# Editing a nanobody against a DUF370 domain-containing protein

The target is a DUF370 domain-containing protein from Bacillales.

Target sequence: MYVDVGFSNYVEANKIVTISRPDSSPIRRMAQKAKEEGRYIDLTQGKKTRSVIVSSDQKGTIIIGSAVQTSTIISRLDRARAKYDSASIGEIKTLELIGEGSSEQ

Starting nanobody, numbered sequentially rather than by an antibody scheme: QVQLQESGGGLEQPGGSLRLSCATSGVDLNRAMMGWYRQAPGKQRELVATFLNPSLTDYADFVEGRFTISRDNAKNTVYLQMNGLRPEDTAVYYCHANFLSIRSGRILDYWGQGTQVTVSS

This is the structural model for those sequences.
């Protein structure tokens, strides 16, 4: 299951550790460290960072800056999960279950 | 059911050491941002240390290299090694877990009940 984190950039939901506002104290410090170590991905296309996504797998941790608000990403996750659960009862009709198009909010 | 239980607090002298433990259940430590916070009487709770993985940890400025956060996945436990203790480190120390729940799709925060650390003056 994937979620659009802005401009049709998708993040795999099962790799998300957490999503936070960029000014949260632990996130701010970790994001700065990740930038210094080359493990930060800026997906804002120059717009204001409104959320920070911590993504982790066995290869390592990537910190992602998004221009989409944290609450919007969470709503997209909820919507995608609800549509996925409906489709998993044996009926798959559309790819609309994979979030909407690009959004810079 | 998520549960966080701290232990290892106590009374210590300045310059002494303590090791705090946070035993966890219902948390996948590989997919959670773990942390230690502290709250002194009359003060707001403040961040002490954050652990995401062995190569991505962070500490509050006041730690000044004296504390080390770590994780033992086999024991489902997060630790705070506290060295060079000072009277101003006196506080209740809380374990914290923050993660995206895949089942609910929500960002969740869990807190332990706390363990008291007292450093005599």
């Amino acid at each position: 299951m994937y979620v659009d984190v802005g401009f049709s950039n998708y993040v795999e939901a099962n790799k998300i550790v957490t999503i936070s506002r960029p000014d949260s104290s632990p996130i701010r410090r970790m994001a700065q460290k990740a930038k210094e170590e080359g493990r930060y991905i800026d997906l804002t296309q120059g717009k204001k960072t409104r959320s920070v996504i911590v993504s982790s797998d066995q290869k390592g941790t990537i910190i992602i800056g998004s221009a989409v608000q944290t609450s919007t990403i969470i709503s997209r996750l909820d919507r995608a999960r609800a549509k996925y659960d409906s489709a998993s009862i044996g009926e798959i009709k559309t790819l609309e279950l994979i979030g909407e198009g690009s959004s810079e909010q | 059911q998520v549960q966080l239980q701290e232990s290892g607090g106590g009374l210590e002298q300045p310059g002494g050491s303590l090791r705090l433990s946070c035993a966890t259940s219902g948390v996948d430590l590989n997919r959670a941002m773990m942390g230690w916070y502290r709250q002194a009487p009359g003060k707001q709770r403040e961040l002490v240390a954050t652990f995401l993985n062995p190569s991505l940890t962070d500490y509050a400025d006041f730690v000044e290299g004296r504390f080390t956060i770590s994780r033992d996945n086999a024991k489902n436990t997060v630790y705070l090694q506290m060295n060079g203790l000072r009277p101003e480190d006196t506080a209740v120390y809380y374990c914290h877990a923050n993660f995206l729940s895949i089942r609910s799709g929500r960002i969740l925060d869990y807190w332990g009940q706390g363990t008291q650390v007292t450093v005599s003056s």

All structures and binding effects here are computed predictions, not measurements.

## 1. Candidate R31->I

Checked in silico, R31->I looks like a major downgrade. In the starting design, R31 in CDR1 hydrogen-bonds to the target backbone at N14 and I16. An isoleucine side chain cannot make those bonds, but this candidate yields no reliable pose, so the cause is uncertain. The starting design remains the template, the sequence that receives the next edit.

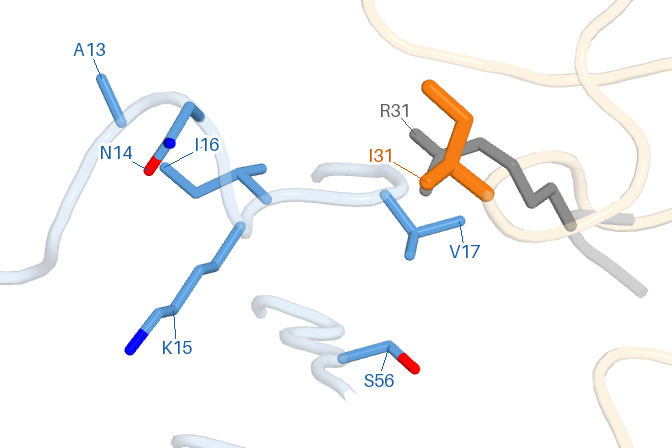
R31->I near target N14, K15, I16 and V17, with the old side chain gray, the new one orange and target residues blue. Throughout, dashed lines are the polar contacts of just the one model drawn; some don't hold up in repeat predictions, and the text doesn't count them.

## 2. Candidate M33->I

With M33->I, predicted affinity for the target falls sharply. M33 in CDR1 rests against target I27, whereas the edited binder cannot be placed with confidence. Both side chains are hydrophobic, so shape is the likely issue: isoleucine branches close to the backbone and lacks methionine's flexible reach. M33 stays.

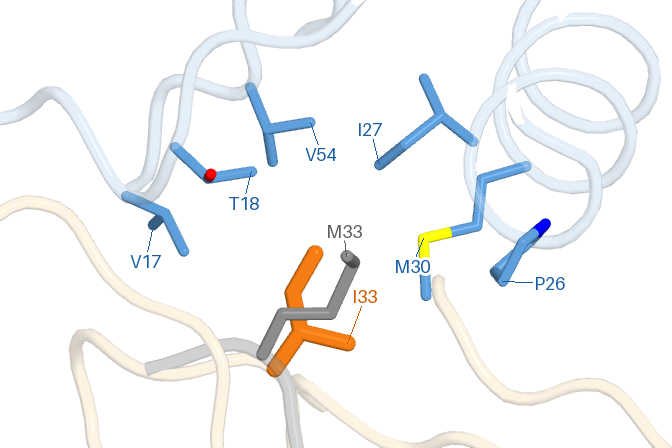
M33->I beside target T18, P26, I27 and M30.

## 3. Candidate R31->M

The R31->M variant is predicted to be a stronger binder than the template. It trades arginine's hydrogen bonds to the target backbone for packing against target K15 and V17.

Those bonds are apparently dispensable, so their loss alone probably does not explain candidate 1. Arginine and methionine are both long and unbranched near the backbone, and methionine also offers a nonpolar partner for valine and the hydrocarbon stem of lysine. M31 joins the template.

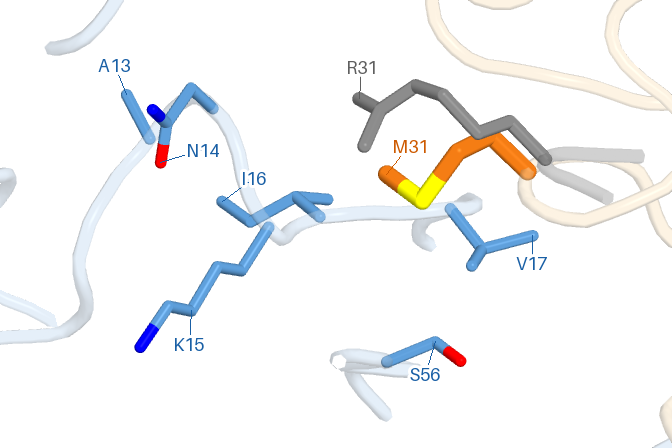
R31->M beside target N14, K15, I16 and V17.

## 4. Candidate G105->A

Following G105->A, the binder is expected to hold the target much more tightly. G105 in CDR3 only grazes target I74, D78 and R81, while alanine packs against D78. Elsewhere in the loop, binder I102 gains contact with target A13 and N14.

The added methyl may fill a small gap. Alanine also allows fewer backbone conformations than glycine, which could help settle the whole loop onto the target. A105 is carried forward.

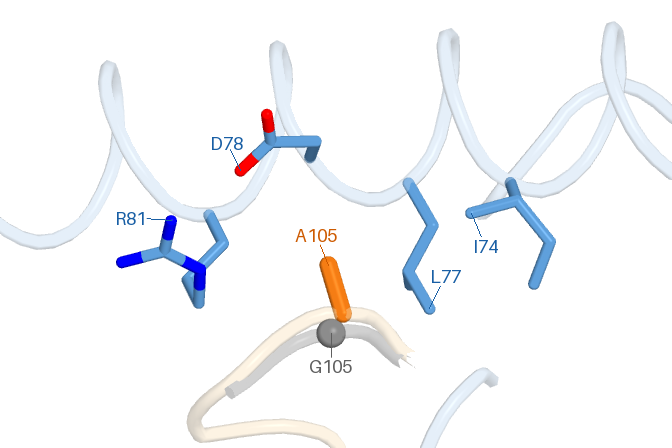
G105->A near target I74, L77, D78 and R81.

## 5. Candidate T50->I with I102->V

With T50->I and I102->V in place, the modelled binder appears to roughly match the template. Position 50 in CDR2 touches target P26 and M30 with either side chain. In CDR3, the shorter V102 keeps target A13 but loses N14. Both edits may be nearly neutral, or their effects may cancel. Neither is kept.

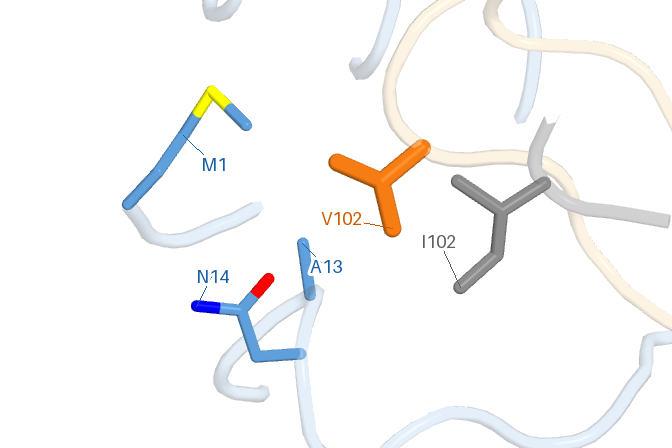
I102->V near target M1, A13 and N14.

## 6. Candidate D58->E

For D58->E, the model expects binding to hold about level. D58 in CDR2 lies against target R29 and forms a salt bridge with it. The longer glutamate packs against target R29 and M30 without that bridge, and binder T57 loses its backbone hydrogen bond to target K33. Extra packing may offset the polar losses. The template keeps D58.

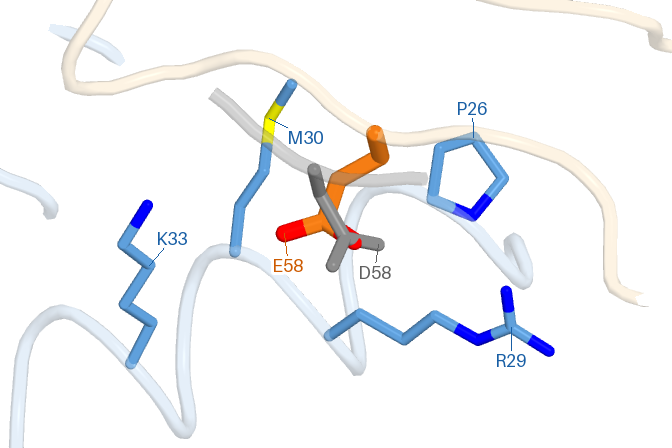
D58->E beside target R29, M30 and K33.

## 7. Candidate N98->R with L100->T

In silico, N98->R with L100->T looks like a big step down in binding. In CDR3, R98 retains asparagine's hydrogen bond to target T18, packs against that residue and bonds to the backbone of target I19. T100 keeps target I16 and the backbone pairing with target V17, adding a further bond there, but loses leucine's contact with target L77. Binder I107 also loses target T18, while binder M31 gains target S56.

The new hydrogen bonds may not repay the lost hydrophobic packing, or burying arginine's charge may be costly. The two edits cannot be separated, and both are dropped.

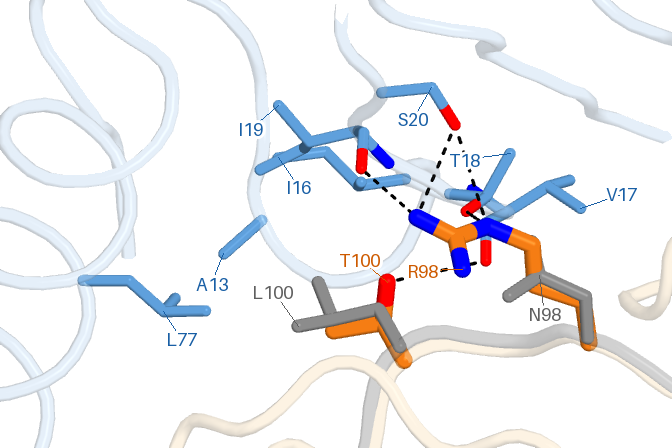
N98->R and L100->T near target I16, V17, T18, I19 and L77.

## 8. Candidate F99->W

With F99->W, computed affinity falls. Either ring at this CDR3 position only brushes target V17 and T18. Binder T57 loses its backbone hydrogen bond to target K33, but it sits in another loop, and the local contacts do not explain the decline. F99 stays.

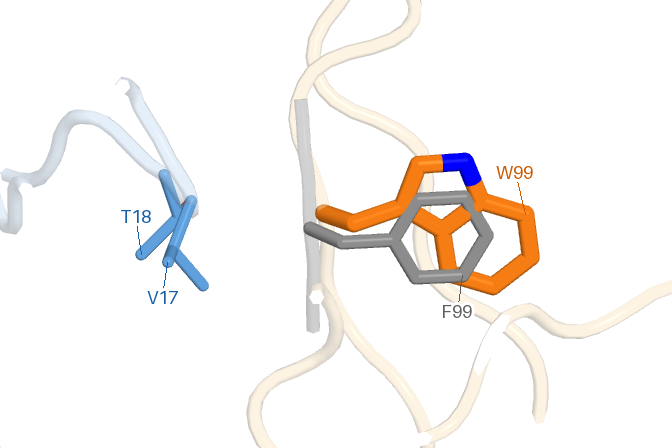
F99->W next to target V17 and T18.

## 9. Candidate T57->D with I107->P

The variant carrying T57->D and I107->P is predicted to be a far weaker binder than the template. In the template, T57 in CDR2 bonds through its backbone to target K33, and I107 in CDR3 covers target T18, I19 and I74.

The candidate has no trustworthy pose to compare. Proline could distort CDR3 and sacrifice that packing, while aspartate adds a charge beside binder D58. Either could be responsible, and neither is carried forward.

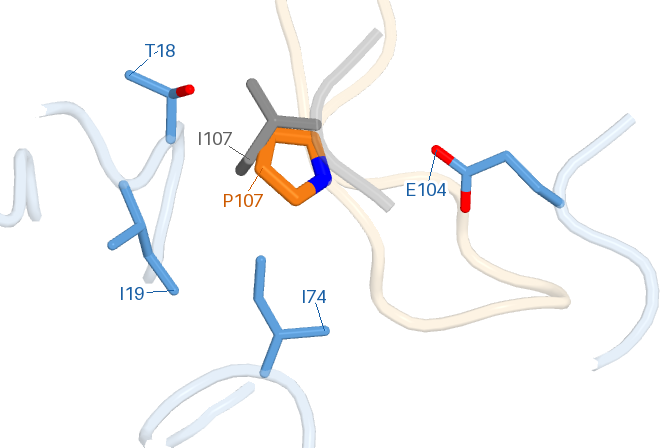
I107->P near target T18, I19 and I74.

## 10. Candidate M31->I

Following M31->I, the binder is expected to bind much less tightly. Methionine's packing against target K15 and V17 shrinks to a glancing touch on V17, and binder I102 loses target A13.

Isoleucine has now fared badly here in two backgrounds. That suggests position 31 needs reach and flexibility, and that hydrophobicity alone is not enough. M31 stays.

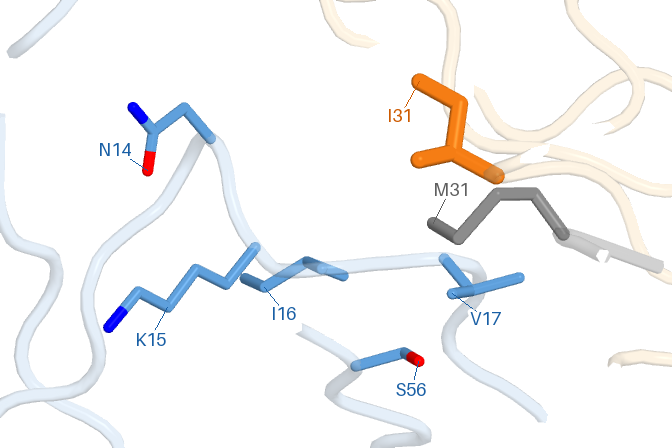
M31->I beside target K15, I16 and V17.

## 11. Candidate N53->S with L56->F

With N53->S and L56->F in place, the binder is predicted to outbind the template. In CDR2, S53 gives up asparagine's hydrogen bond to target T61 and hardly touches it. F56 keeps leucine's contacts with target M30, K33 and T61 and extends to A34, R39 and I63. Binder M33 also picks up target T18.

The broad ring plausibly fills the space between the target's helix and strand more completely, though this pair of edits cannot establish which deserves the credit. Both enter the template.

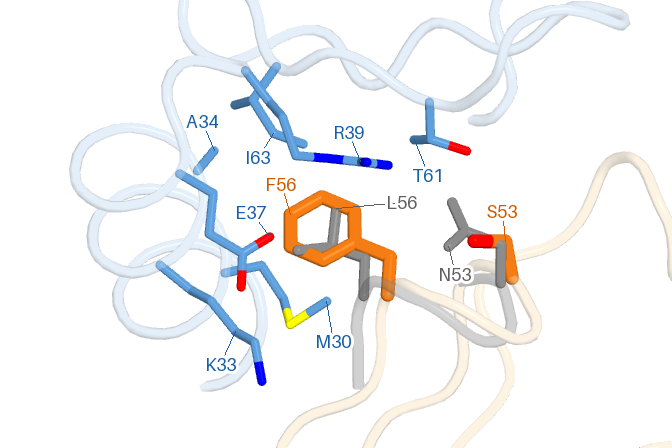
N53->S and L56->F near target M30, K33, A34, R39, T61 and I63.

## 12. Candidate F56->Y with R103->F

For F56->Y with R103->F, the model expects binding to fall. Y56 retains target M30 and K33 but loses A34, R39, T61 and I63. Binder T50 and D58 lose target M30, and binder M33 loses target T18. Position 103 in CDR3 keeps its backbone hydrogen bond to target R81.

Tyrosine's hydroxyl may be hard to accommodate where phenylalanine fits, although removing the arginine could also matter. The template is unchanged.

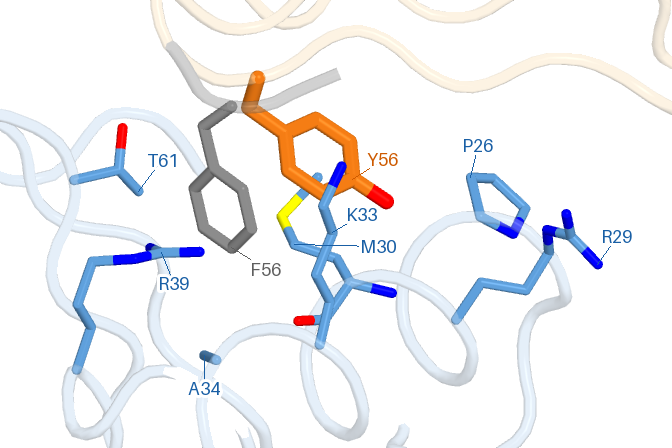
F56->Y near target M30, K33, A34, R39 and T61.

## 13. Candidate L100->N

Checked computationally, L100->N looks like a severe downgrade. Leucine packs against target I16 and L77 and pairs its backbone with target V17. Asparagine instead bonds to target T18 and the I19 backbone, and touches I19 and I74.

The pose shifts too: binder M31 loses target K15 and V17, and binder M33 loses target T18, although binder T50, S53 and N98 gain contacts. Consistent with candidate 7, a polar side chain seems a poor substitute on this hydrophobic patch. L100 stays.

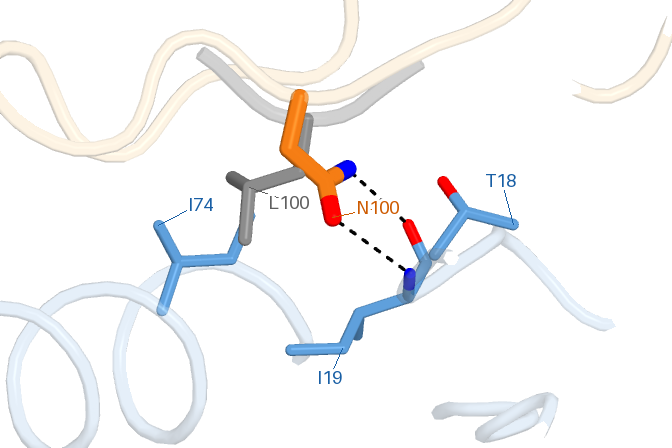
L100->N near target T18, I19 and I74, with the old binder laid onto the new pose.

## 14. Candidate L52->I

With L52->I, predicted affinity stays about where it was. Both isomers at this CDR2 position contact target M30, V54 and T61, so the site seems to tolerate different branching at the same hydrophobic volume. The template retains L52.

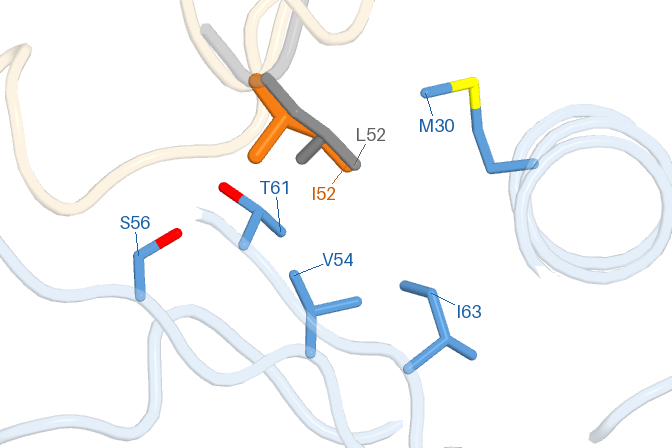
L52->I beside target M30, V54 and T61.

## 15. Candidate I107->V

The I107->V variant is about equal to the template in computed binding. Valine keeps target I19 but no longer reaches T18 or I74. Those outer contacts may contribute little, provided a nonpolar side chain still meets I19. I107 stays.

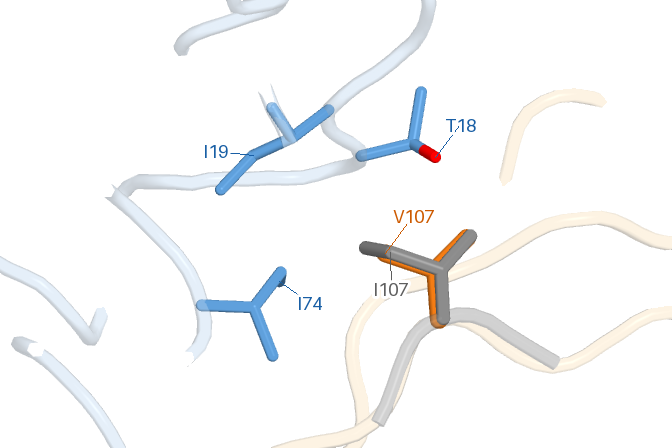
I107->V beside target T18, I19 and I74.

## 16. Candidate S53->T with F56->L

Following S53->T and F56->L, the binder is predicted to bind less tightly. T53 packs against target T61, which serine only skims. L56 keeps target M30, K33 and R39 but loses A34, T61 and I63. Binder M33 loses target T18 and P26, and binder L47 loses target S25, while binder T50 gains target P26.

This again points toward phenylalanine at 56, though the accompanying edit prevents a clean attribution. Neither edit is kept.

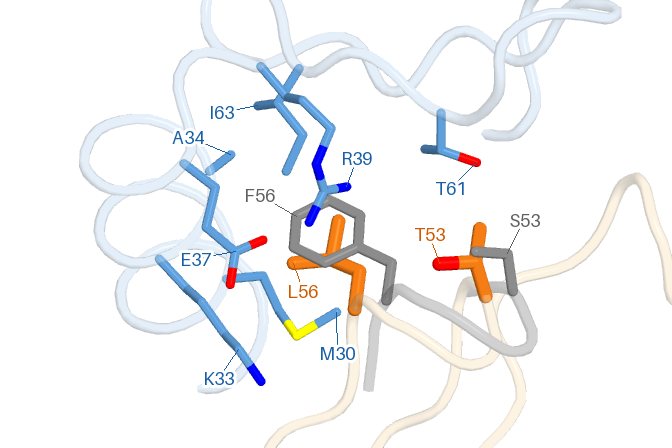
S53->T and F56->L near target M30, K33, A34, R39, T61 and I63.

## 17. Candidate F99->Y

With F99->Y in place, the modelled binder appears about level with the template. Tyrosine, like phenylalanine, scarcely meets target V17 and T18, so its hydroxyl probably has room. Binder S55 gains a backbone hydrogen bond to target R39 without a clear benefit. F99 stays.

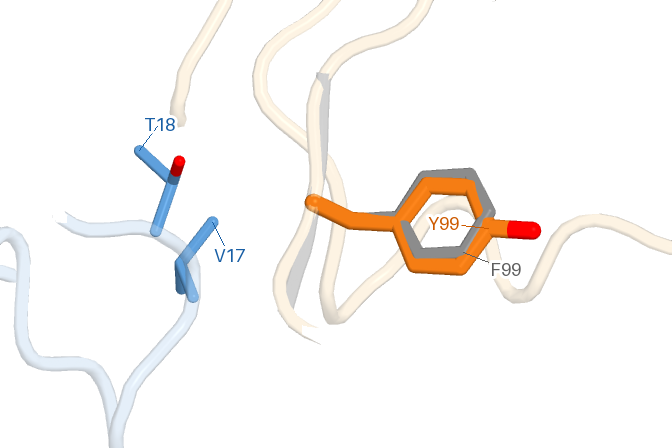
F99->Y next to target V17 and T18.

## What this target wants from a binder

The best design is candidate 11, which carries R31->M, N53->S, L56->F and G105->A. Its interface is modelled with confidence, and it is predicted to bind far better than the start.

Final sequence: QVQLQESGGGLEQPGGSLRLSCATSGVDLNMAMMGWYRQAPGKQRELVATFLSPSFTDYADFVEGRFTISRDNAKNTVYLQMNGLRPEDTAVYYCHANFLSIRSARILDYWGQGTQVTVSS

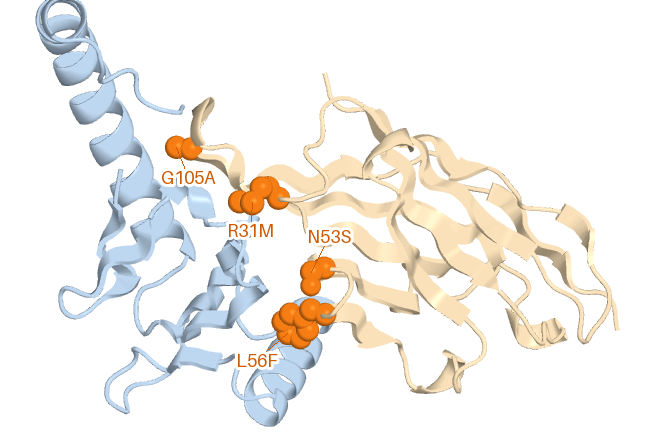
The final complex, with the target pale blue, the binder pale orange and the side chains that differ from the start as orange spheres.

The predictions favor nonpolar side chains shaped to fit each patch. In CDR1, that means flexible methionines at 31, against target K15 and V17, and at 33, against target T18, P26 and I27. In CDR2, they favor leucine or isoleucine at 52 and, alongside S53, phenylalanine at 56, with 52 and 56 both meeting target M30 and T61. In CDR3, they favor leucine at 100 against target I16 and L77, alanine over glycine at 105, and isoleucine or valine at 107.

Polar contacts surround this packing. Binder D58 and D61 form salt bridges with target R29, binder N98 bonds to target T18, and the backbone of binder L100 pairs with target V17. Glutamate at 58 and tyrosine at 99 appear tolerated.

The predictions disfavor isoleucine at 31 or 33, tryptophan at 99 and a polar replacement for L100, even when it brings new hydrogen bonds. Tyrosine or leucine at 56, aspartate at 57, arginine at 98 and proline at 107 also warrant caution, though that evidence comes only from paired edits.